A minibinder for bacterial dUTPase

The target is a bacterial deoxyuridine 5'-triphosphate nucleotidohydrolase, or dUTPase, the enzyme that hydrolyses dUTP to dUMP and so helps keep uracil out of DNA.

Target sequence: MKFFCKLESGSSLPEYATSGASGADVRANISEPIAILPGQRALIPTGISVDIPHGYEIQVRSRSGLAVKYGVIVLQSPGTVDADYRGEIRVILANLGESTFIVEPGMRIAQLVVAKVEQVSFVETQEELTATARGTGGFGHTGEC

The site is a patch of strands and loops, and the binder is a helical protein of 80 residues.

Starting binder: GREEAVRAFERFMERNPIAQMGARDLRALAEAYARSLKERFSRREIAFLARFIEEQIGRYEALQEAARIFFEELVRELRR

Here is the predicted structure of the unmutated complex.
């Protein structure tokens, strides 16, 4: 399956690191570094726009290496790129670490995960919901036997 | 040109809040910025920019330690 991309000058296509990778890495498309101080966030351009087919979304997810080493994550995670969005994918990076994080030109800053999505009609009901073994149990509900 | 390099530097300083950064981070930012400038501008333009920034150091000495640290490291990296 192919997703067609438009690339701005200086950008590159998303890349899967391995054949088993769930996400494709994307790079910062900036000409100068961006400093993100502890507790701050920045909107980082990628230079990538994607023709996303109906029934799909692109999720913008954190890179685990940045999260572990620097406490840097994608703030809206997963970010949602809707099937009708044709604008540039931009990444909101947040610095939860203790040191300034410097985003350099060409740095891998996030990963893109392609996912199927369904749109449904939400309809209010005045009747009881169908029964399940779980019922209203959540947040780690388990039976002991 | 030379003027474009100076304008790029001036815009970078306006956009980046260096006053809140510690010395280690200022040096790291200067290194990263110097790399990006060397990719955009010729050796002659970089040499001109380094001299321009060095002249600004004396103007900031009394008022902003962060600017002094950043400018000194940036000039060092531009000349490497």
């Amino acid at each position: 399956m192919k997703f067609f991309c438009k690339l701005e000058s200086g950008s590159s296509l998303p890349e899967y690191a391995t054949s088993g990778a769930s996400g494709a890495d994307v790079r910062a498309n900036i000409s100068e570094p961006i400093a993100i101080l502890p507790g701050q966030r920045a909107l980082i351009p990628t230079g990538i726009s994607v023709d996303i087919p109906h029934g799909y979304e692109i999720q913008v997810r954190s890179r685990s290496g940045l999260a572990v080493k620097y406490g840097v994550i994608v703030l809206q995670s997963p970010g949602t790129v809707d099937a009708d969005y044709r604008g540039e994918i931009r990444v909101i990076l947040a610095n939860l670490g203790e040191s300034t994080f410097i985003v350099e030109p060409g740095m891998r800053i996030a990963q893109l995960v392609v996912a199927k999505v369904e749109q449904v009609s939400f309809v209010e009901t005045q009747e009881e919901l169908t029964a399940t073994a779980r019922g209203t149990g959540g947040f780690g509900h388990t039976g002991e036997c | 040109g030379r003027e474009e390099a100076v304008r790029a530097f001036e815009r970078f300083m306006e956009r980046n809040p260096i006053a809140q950064m510690g010395a280690r981070d200022l040096r790291a930012l200067a290194e990263a910025y110097a790399r990006s400038l060397k990719e955009r501008f010729s050796r002659r333009e970089i040499a001109f920019l380094a001299r321009f920034i060095e002249e600004q150091i004396g103007r900031y000495e009394a008022l902003q330690e962060a600017a002094r640290i950043f400018f000194e490291e940036l000039v060092r990296e531009l000349r490497r």

On the target, I34, A35 and I102 lie in strands, while S31, E32, P33, L37, T100, E104 and P105 lie in loops. The starting binder meets this mixture of nonpolar, hydroxyl and acidic side chains mainly through helix 2, with help from F12 in helix 1 and M21 in the connecting loop. Each round alters the working design, meaning the best design so far. All structures, and all gains, losses and unchanged results, are computed estimates rather than measurements.

Round 1 combines A8H in helix 1 with Y33L in helix 2. Binder A8 only grazes target E32, while Y33 rests against target E32 and P33. The predicted effect is neutral, and neither change is kept. H8 now touches target S31, L33 reaches only target P33, and binder R40 loses its salt bridge to target E32. The new contact may offset the losses, or none may matter much.

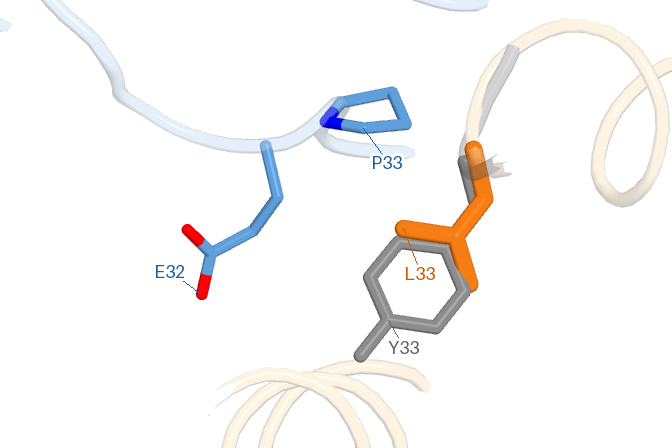
Y33L beside target E32 and P33, with the old side chain gray, the new one orange and target residues blue. Throughout, dashed lines are the polar contacts of just the one model drawn; the description keeps to bonds found in a majority of the models.

Round 2 makes the change D25L in helix 2, where the aspartate lies against target T100 and forms a hydrogen bond with it. The variant comes out far behind in the prediction and is dropped. It cannot be placed reliably on the target. Leucine resembles aspartate in shape but has no side-chain oxygen, so the likely cost is the loss of a polar partner for the threonine.

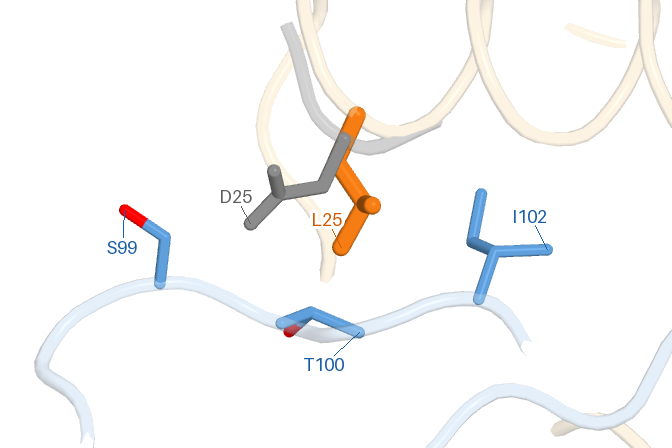
D25L with target S99, T100 and I102.

Round 3 pairs L29P with R35A, both in helix 2. Binder L29 sits on the nonpolar patch of target P33, A35 and I102, and R35 forms a salt bridge with target E104. The pair underperforms severely in silico and is discarded. No dependable binding arrangement emerges. Proline probably distorts the helix, and alanine cannot pair with a charge, but their shares of the damage cannot be separated.

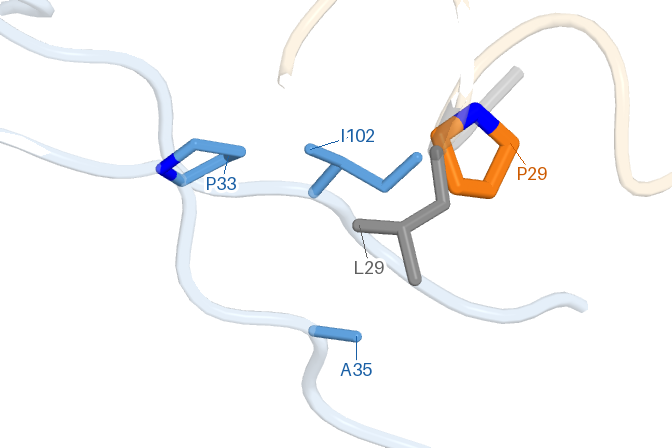
L29P with target P33, A35 and I102, the variant superimposed on the earlier design's pose.

Round 4 introduces R24E in helix 2 and L63M in a loop. Binder R24 donates a hydrogen bond to target S99, whereas L63 has no lasting contact with the target. The predicted effect is strongly negative, and the working design stands. The variant's position is uncertain. Reversing a charge against a site that carries glutamates is a plausible cause, although the methionine may also contribute.

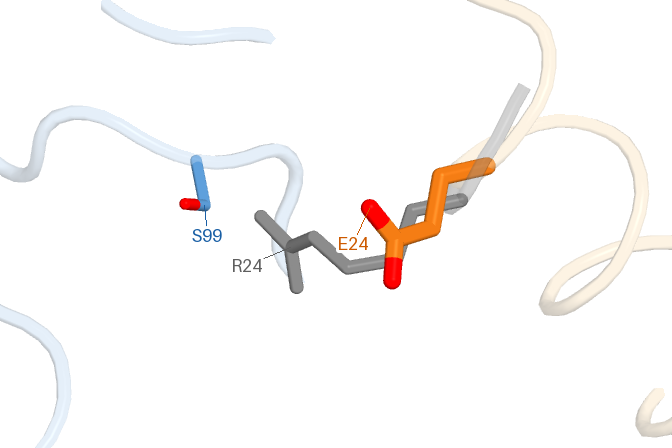
R24E with target S99.

Round 5 places A32N and S36K a turn apart on helix 2. Binder A32 fits against target P33 and E104, and S36 lightly brushes target S31, E32, P33 and P105. This variant falls far behind in the prediction and is set aside. It finds no convincing placement. Small residues may be what lets this face of the helix approach the target, in which case either larger side chain could hold it off.

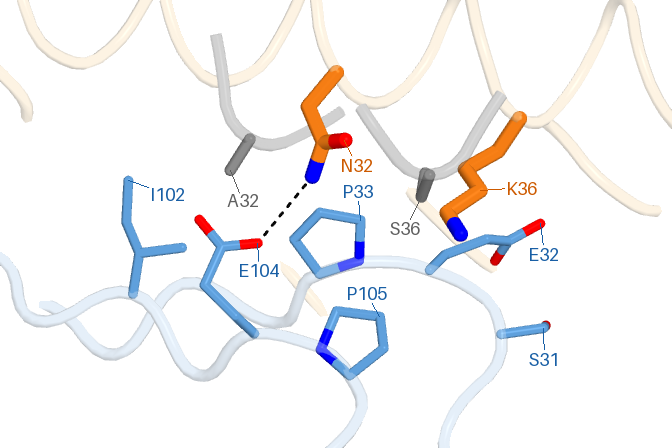
A32N and S36K with target S31, E32, P33, I102, E104 and P105.

Round 6 tests A8S, at the helix 1 alanine that grazes target E32. The variant outperforms the working design in silico and takes its place. Serine also makes only marginal contact with the glutamate, so the contacts do not explain the gain. A small hydroxyl group may simply suit the neighborhood of a carboxylate better than a methyl group does.

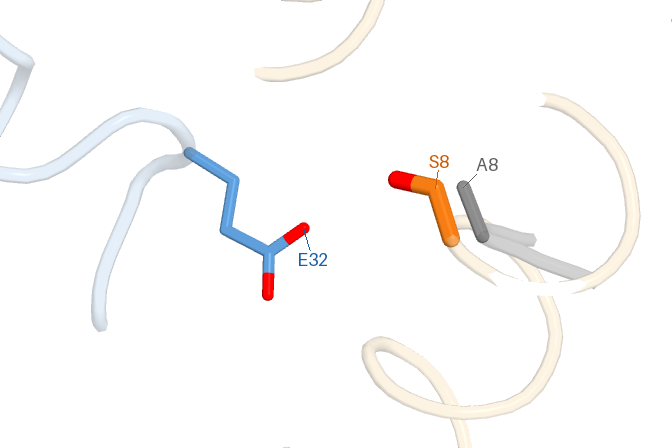
A8S with target E32.

Round 7 makes the change L29D, replacing a helix 2 leucine that now leans on target P33 and I102. The predicted effect is large and negative, so leucine stays. The variant has no trustworthy bound position. Burying a carboxylate against these nonpolar side chains would strip away its water without supplying a partner. Aspartate, like the earlier proline, also favors a helix less than leucine does.

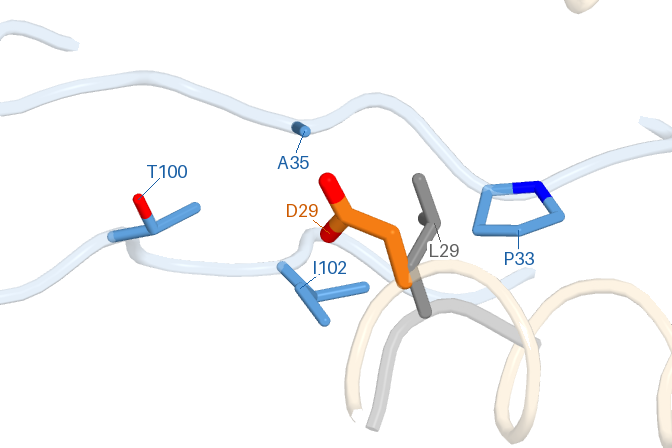
L29D with target P33, A35, T100 and I102, the variant overlaid on the earlier design's pose.

Round 8 tries D25Y, at the helix 2 aspartate that touches and hydrogen-bonds to target T100. The variant comes out behind in the prediction and is not kept. Y25 lies against target S99 and T100, but its hydrogen bond goes to S99. Tyrosine and leucine both give up the aspartate's bond to the threonine, and the substitute bond may be why tyrosine costs less.

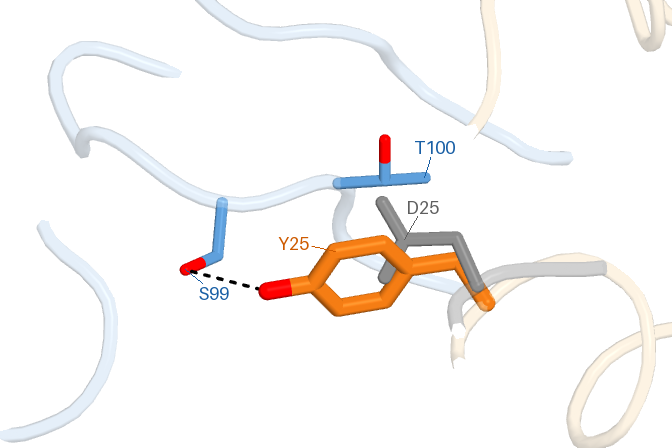
D25Y with target S99 and T100.

Round 9 shortens a helix 4 side chain with I69A. The isoleucine makes no consistent contact with the target. The predicted effect is positive, and the change joins A8S in the working design. A69 does not engage the target either, but binder R11 gains a salt bridge to target E32, and binder N16 gains a hydrogen bond to the backbone of target P33. The smaller residue may let the helices settle differently, bringing helix 1 and the following loop into better register.

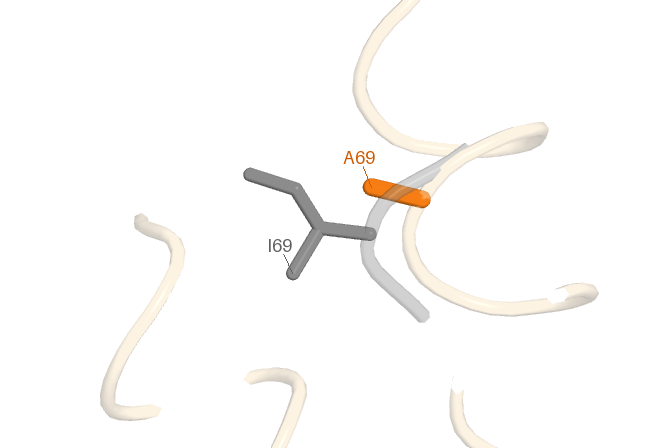
I69A, with no target residue close enough to draw.

Round 10 puts a charge on helix 3 with A47D, at an alanine outside the interface. The variant comes out about level in the prediction, and alanine is retained. D47 also forms no stable target contact, which probably explains the indifference.

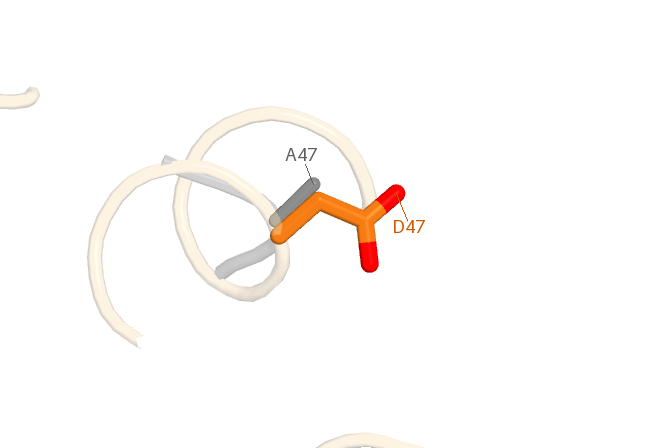
A47D, with no target residue near enough to show.

Round 11 applies R40N to the helix 2 arginine that forms a salt bridge with target E32. Performance in silico is essentially unchanged, and the working design keeps arginine. N40 just reaches target S31, binder S36 gains a hydrogen bond to that residue's backbone, and binder Q20 loses touch with target L37. As in round 1, this salt bridge seems dispensable, at least when another contact appears.

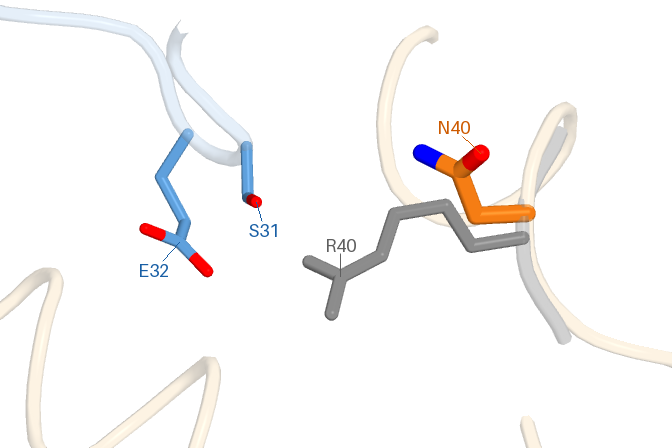
R40N with target S31 and E32.

Round 12 combines K38R in helix 2 with Q64E in a loop. Neither original residue holds a contact with the target. The pair comes out ahead in the prediction, and both changes are carried forward. The new side chains also stay out of the interface, but binder R11 now lies against target E32, its salt-bridge partner. An indirect effect on the binder's shape is possible, and neither change can be credited alone.

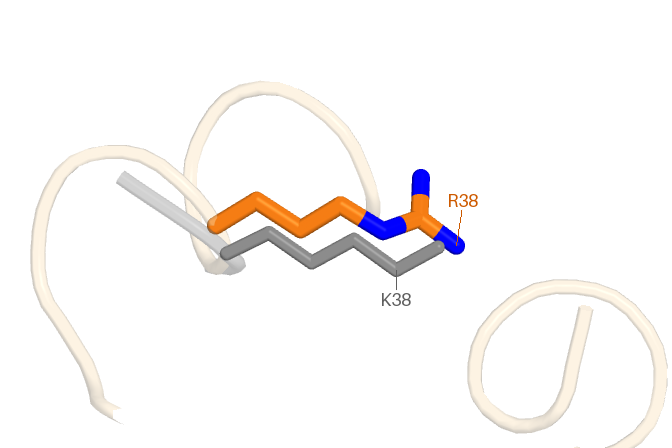
K38R, with no target residue within drawing range.

Round 13 makes the change F71K in helix 4, at a phenylalanine with no persistent target contact. The variant underperforms by a wide margin in silico and is rejected. K71 has no such contact either, so the interface offers no direct explanation. The aromatic ring may support the binder's own core, where a charged lysine would be poorly accommodated.

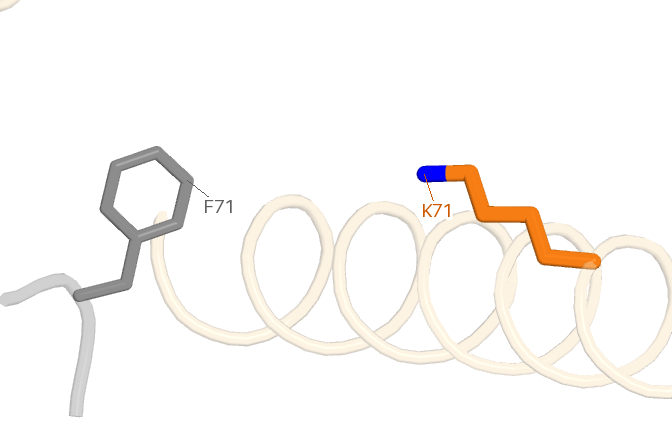
F71K, with the old binder overlaid on the new pose and no target residue close enough to draw.

Round 14 restores the starting residue with S8A in helix 1. In the current working design, S8 both presses against target E32 and hydrogen-bonds to it. The predicted effect is negative, and serine remains. Alanine only skims the glutamate, binder R11 loses its packing and salt bridge there, and binder N16 loses its bond to the backbone of target P33. The hydroxyl appears to help organize a wider polar network, consistent with round 6.

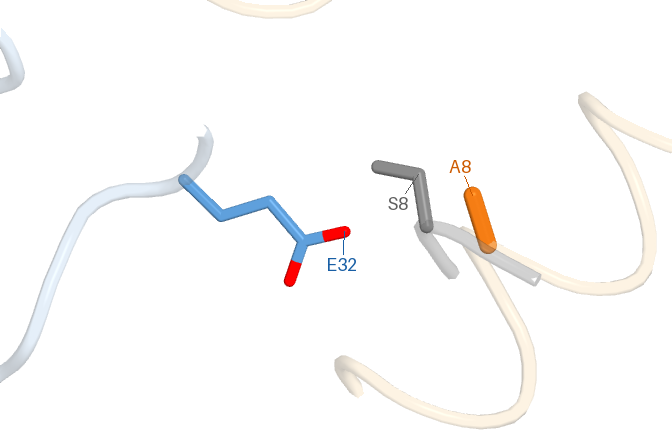
S8A with target E32.

Round 15 brings in P17Y in the loop after helix 1 and S36Y in helix 2. Binder P17 rests on target L37, and S36 on target P105. In the prediction the variant comes out far behind, and both changes are dropped. Y17 scarcely reaches target L37, while Y36 spreads across target S31, E32, P33 and P105. Meanwhile binder L29 and Y33 lose contact with target P33, and binder R40 loses its salt bridge. The ring at position 36 may wedge helix 2 away, echoing round 5, though removing the proline could also loosen the loop.

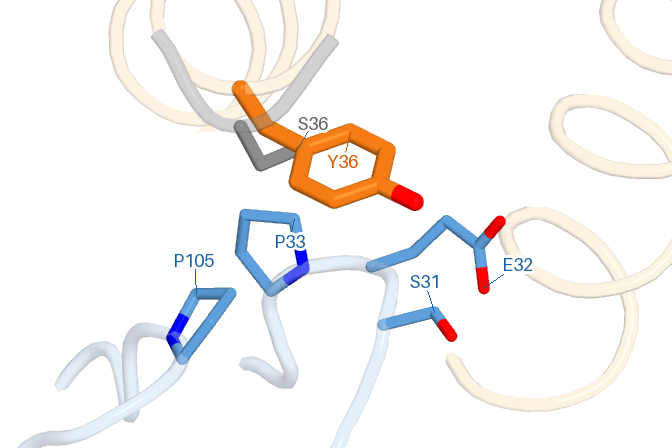
S36Y with target S31, E32, P33 and P105.

Round 16 repeats A47D, now alongside K38R and Q64E. The helix 3 alanine still has no regular partner on the target. The predicted effect is again neutral, and the change is not adopted. Aspartate picks up no lasting contact, suggesting that this position tolerates a charge in either background.

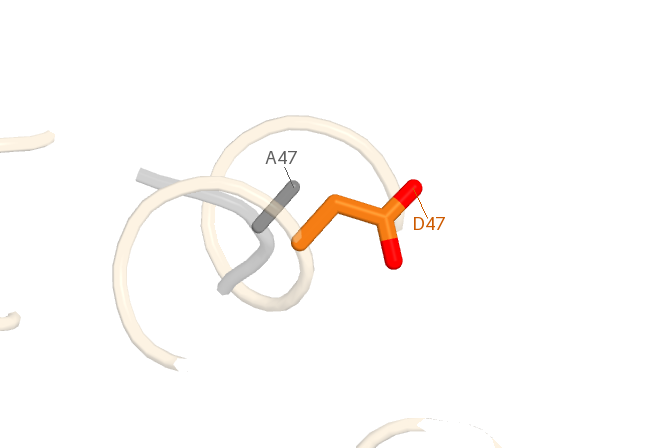
A47D, with no target residue close enough to appear.

Round 17 tests N16Y in the loop after helix 1, where asparagine hydrogen-bonds to the backbone of target P33 and A35. The variant underperforms heavily in silico, so asparagine is kept. Y16 preserves those bonds and adds packing against target I34 and A35. However, binder R11 loses its packing and salt bridge with target E32, and binder P17 leaves target L37. The bulky ring probably makes its own contacts at the expense of its neighbors.

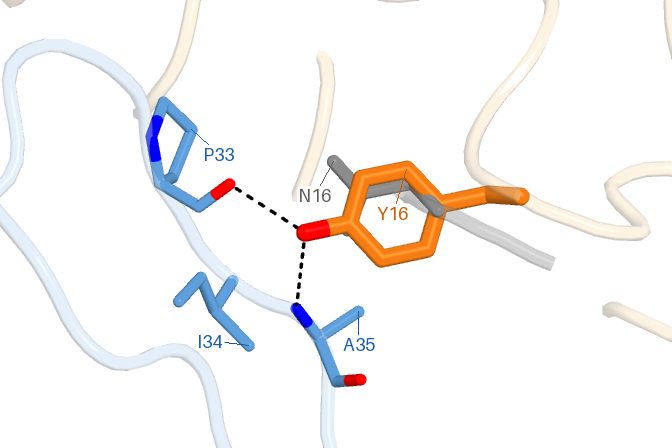
N16Y with target P33, I34 and A35.

The best design overall is the one formed in round 12, carrying A8S, K38R, Q64E and I69A. It comes out far ahead of the starting binder in the prediction, and its interface is modelled with confidence.

Final binder: GREEAVRSFERFMERNPIAQMGARDLRALAEAYARSLRERFSRREIAFLARFIEEQIGRYEALEEAARAFFEELVRELRR

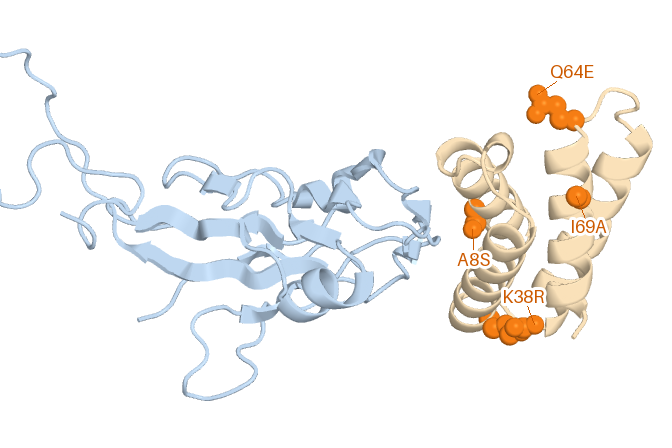
The whole final complex, with the target pale blue, the binder pale orange and side chains that differ from the start shown as orange spheres.

The predictions favor a binder that covers target P33 and its nonpolar neighbors with hydrophobic side chains. Binder L29 lies on target P33, A35 and I102, the aromatic F12 and Y33 meet target E32 and P33, and the loop residues P17, Q20 and M21 cover target L37. Small residues appear to suit binder positions 32 and 36, although that evidence comes from paired changes.

Around this center, the favored side chains are polar: aspartate at binder position 25 for target T100, a compact asparagine at 16 for the target backbone, and serine at 8 for target E32. Binder R11, R15 and R40 also pair with that glutamate, though R40 can give way to asparagine at little predicted cost, and binder R35 pairs with target E104.

The predictions argue against aspartate, and probably proline, at binder position 29, leucine or tyrosine at 25, and possibly an acidic residue at 24. They also disfavor bulky rings that add local contacts while displacing established ones. Away from the interface they prefer alanine to isoleucine at 69 and phenylalanine to lysine at 71, which suggests that predicted binding also depends on how the binder's fold presents its contact residues.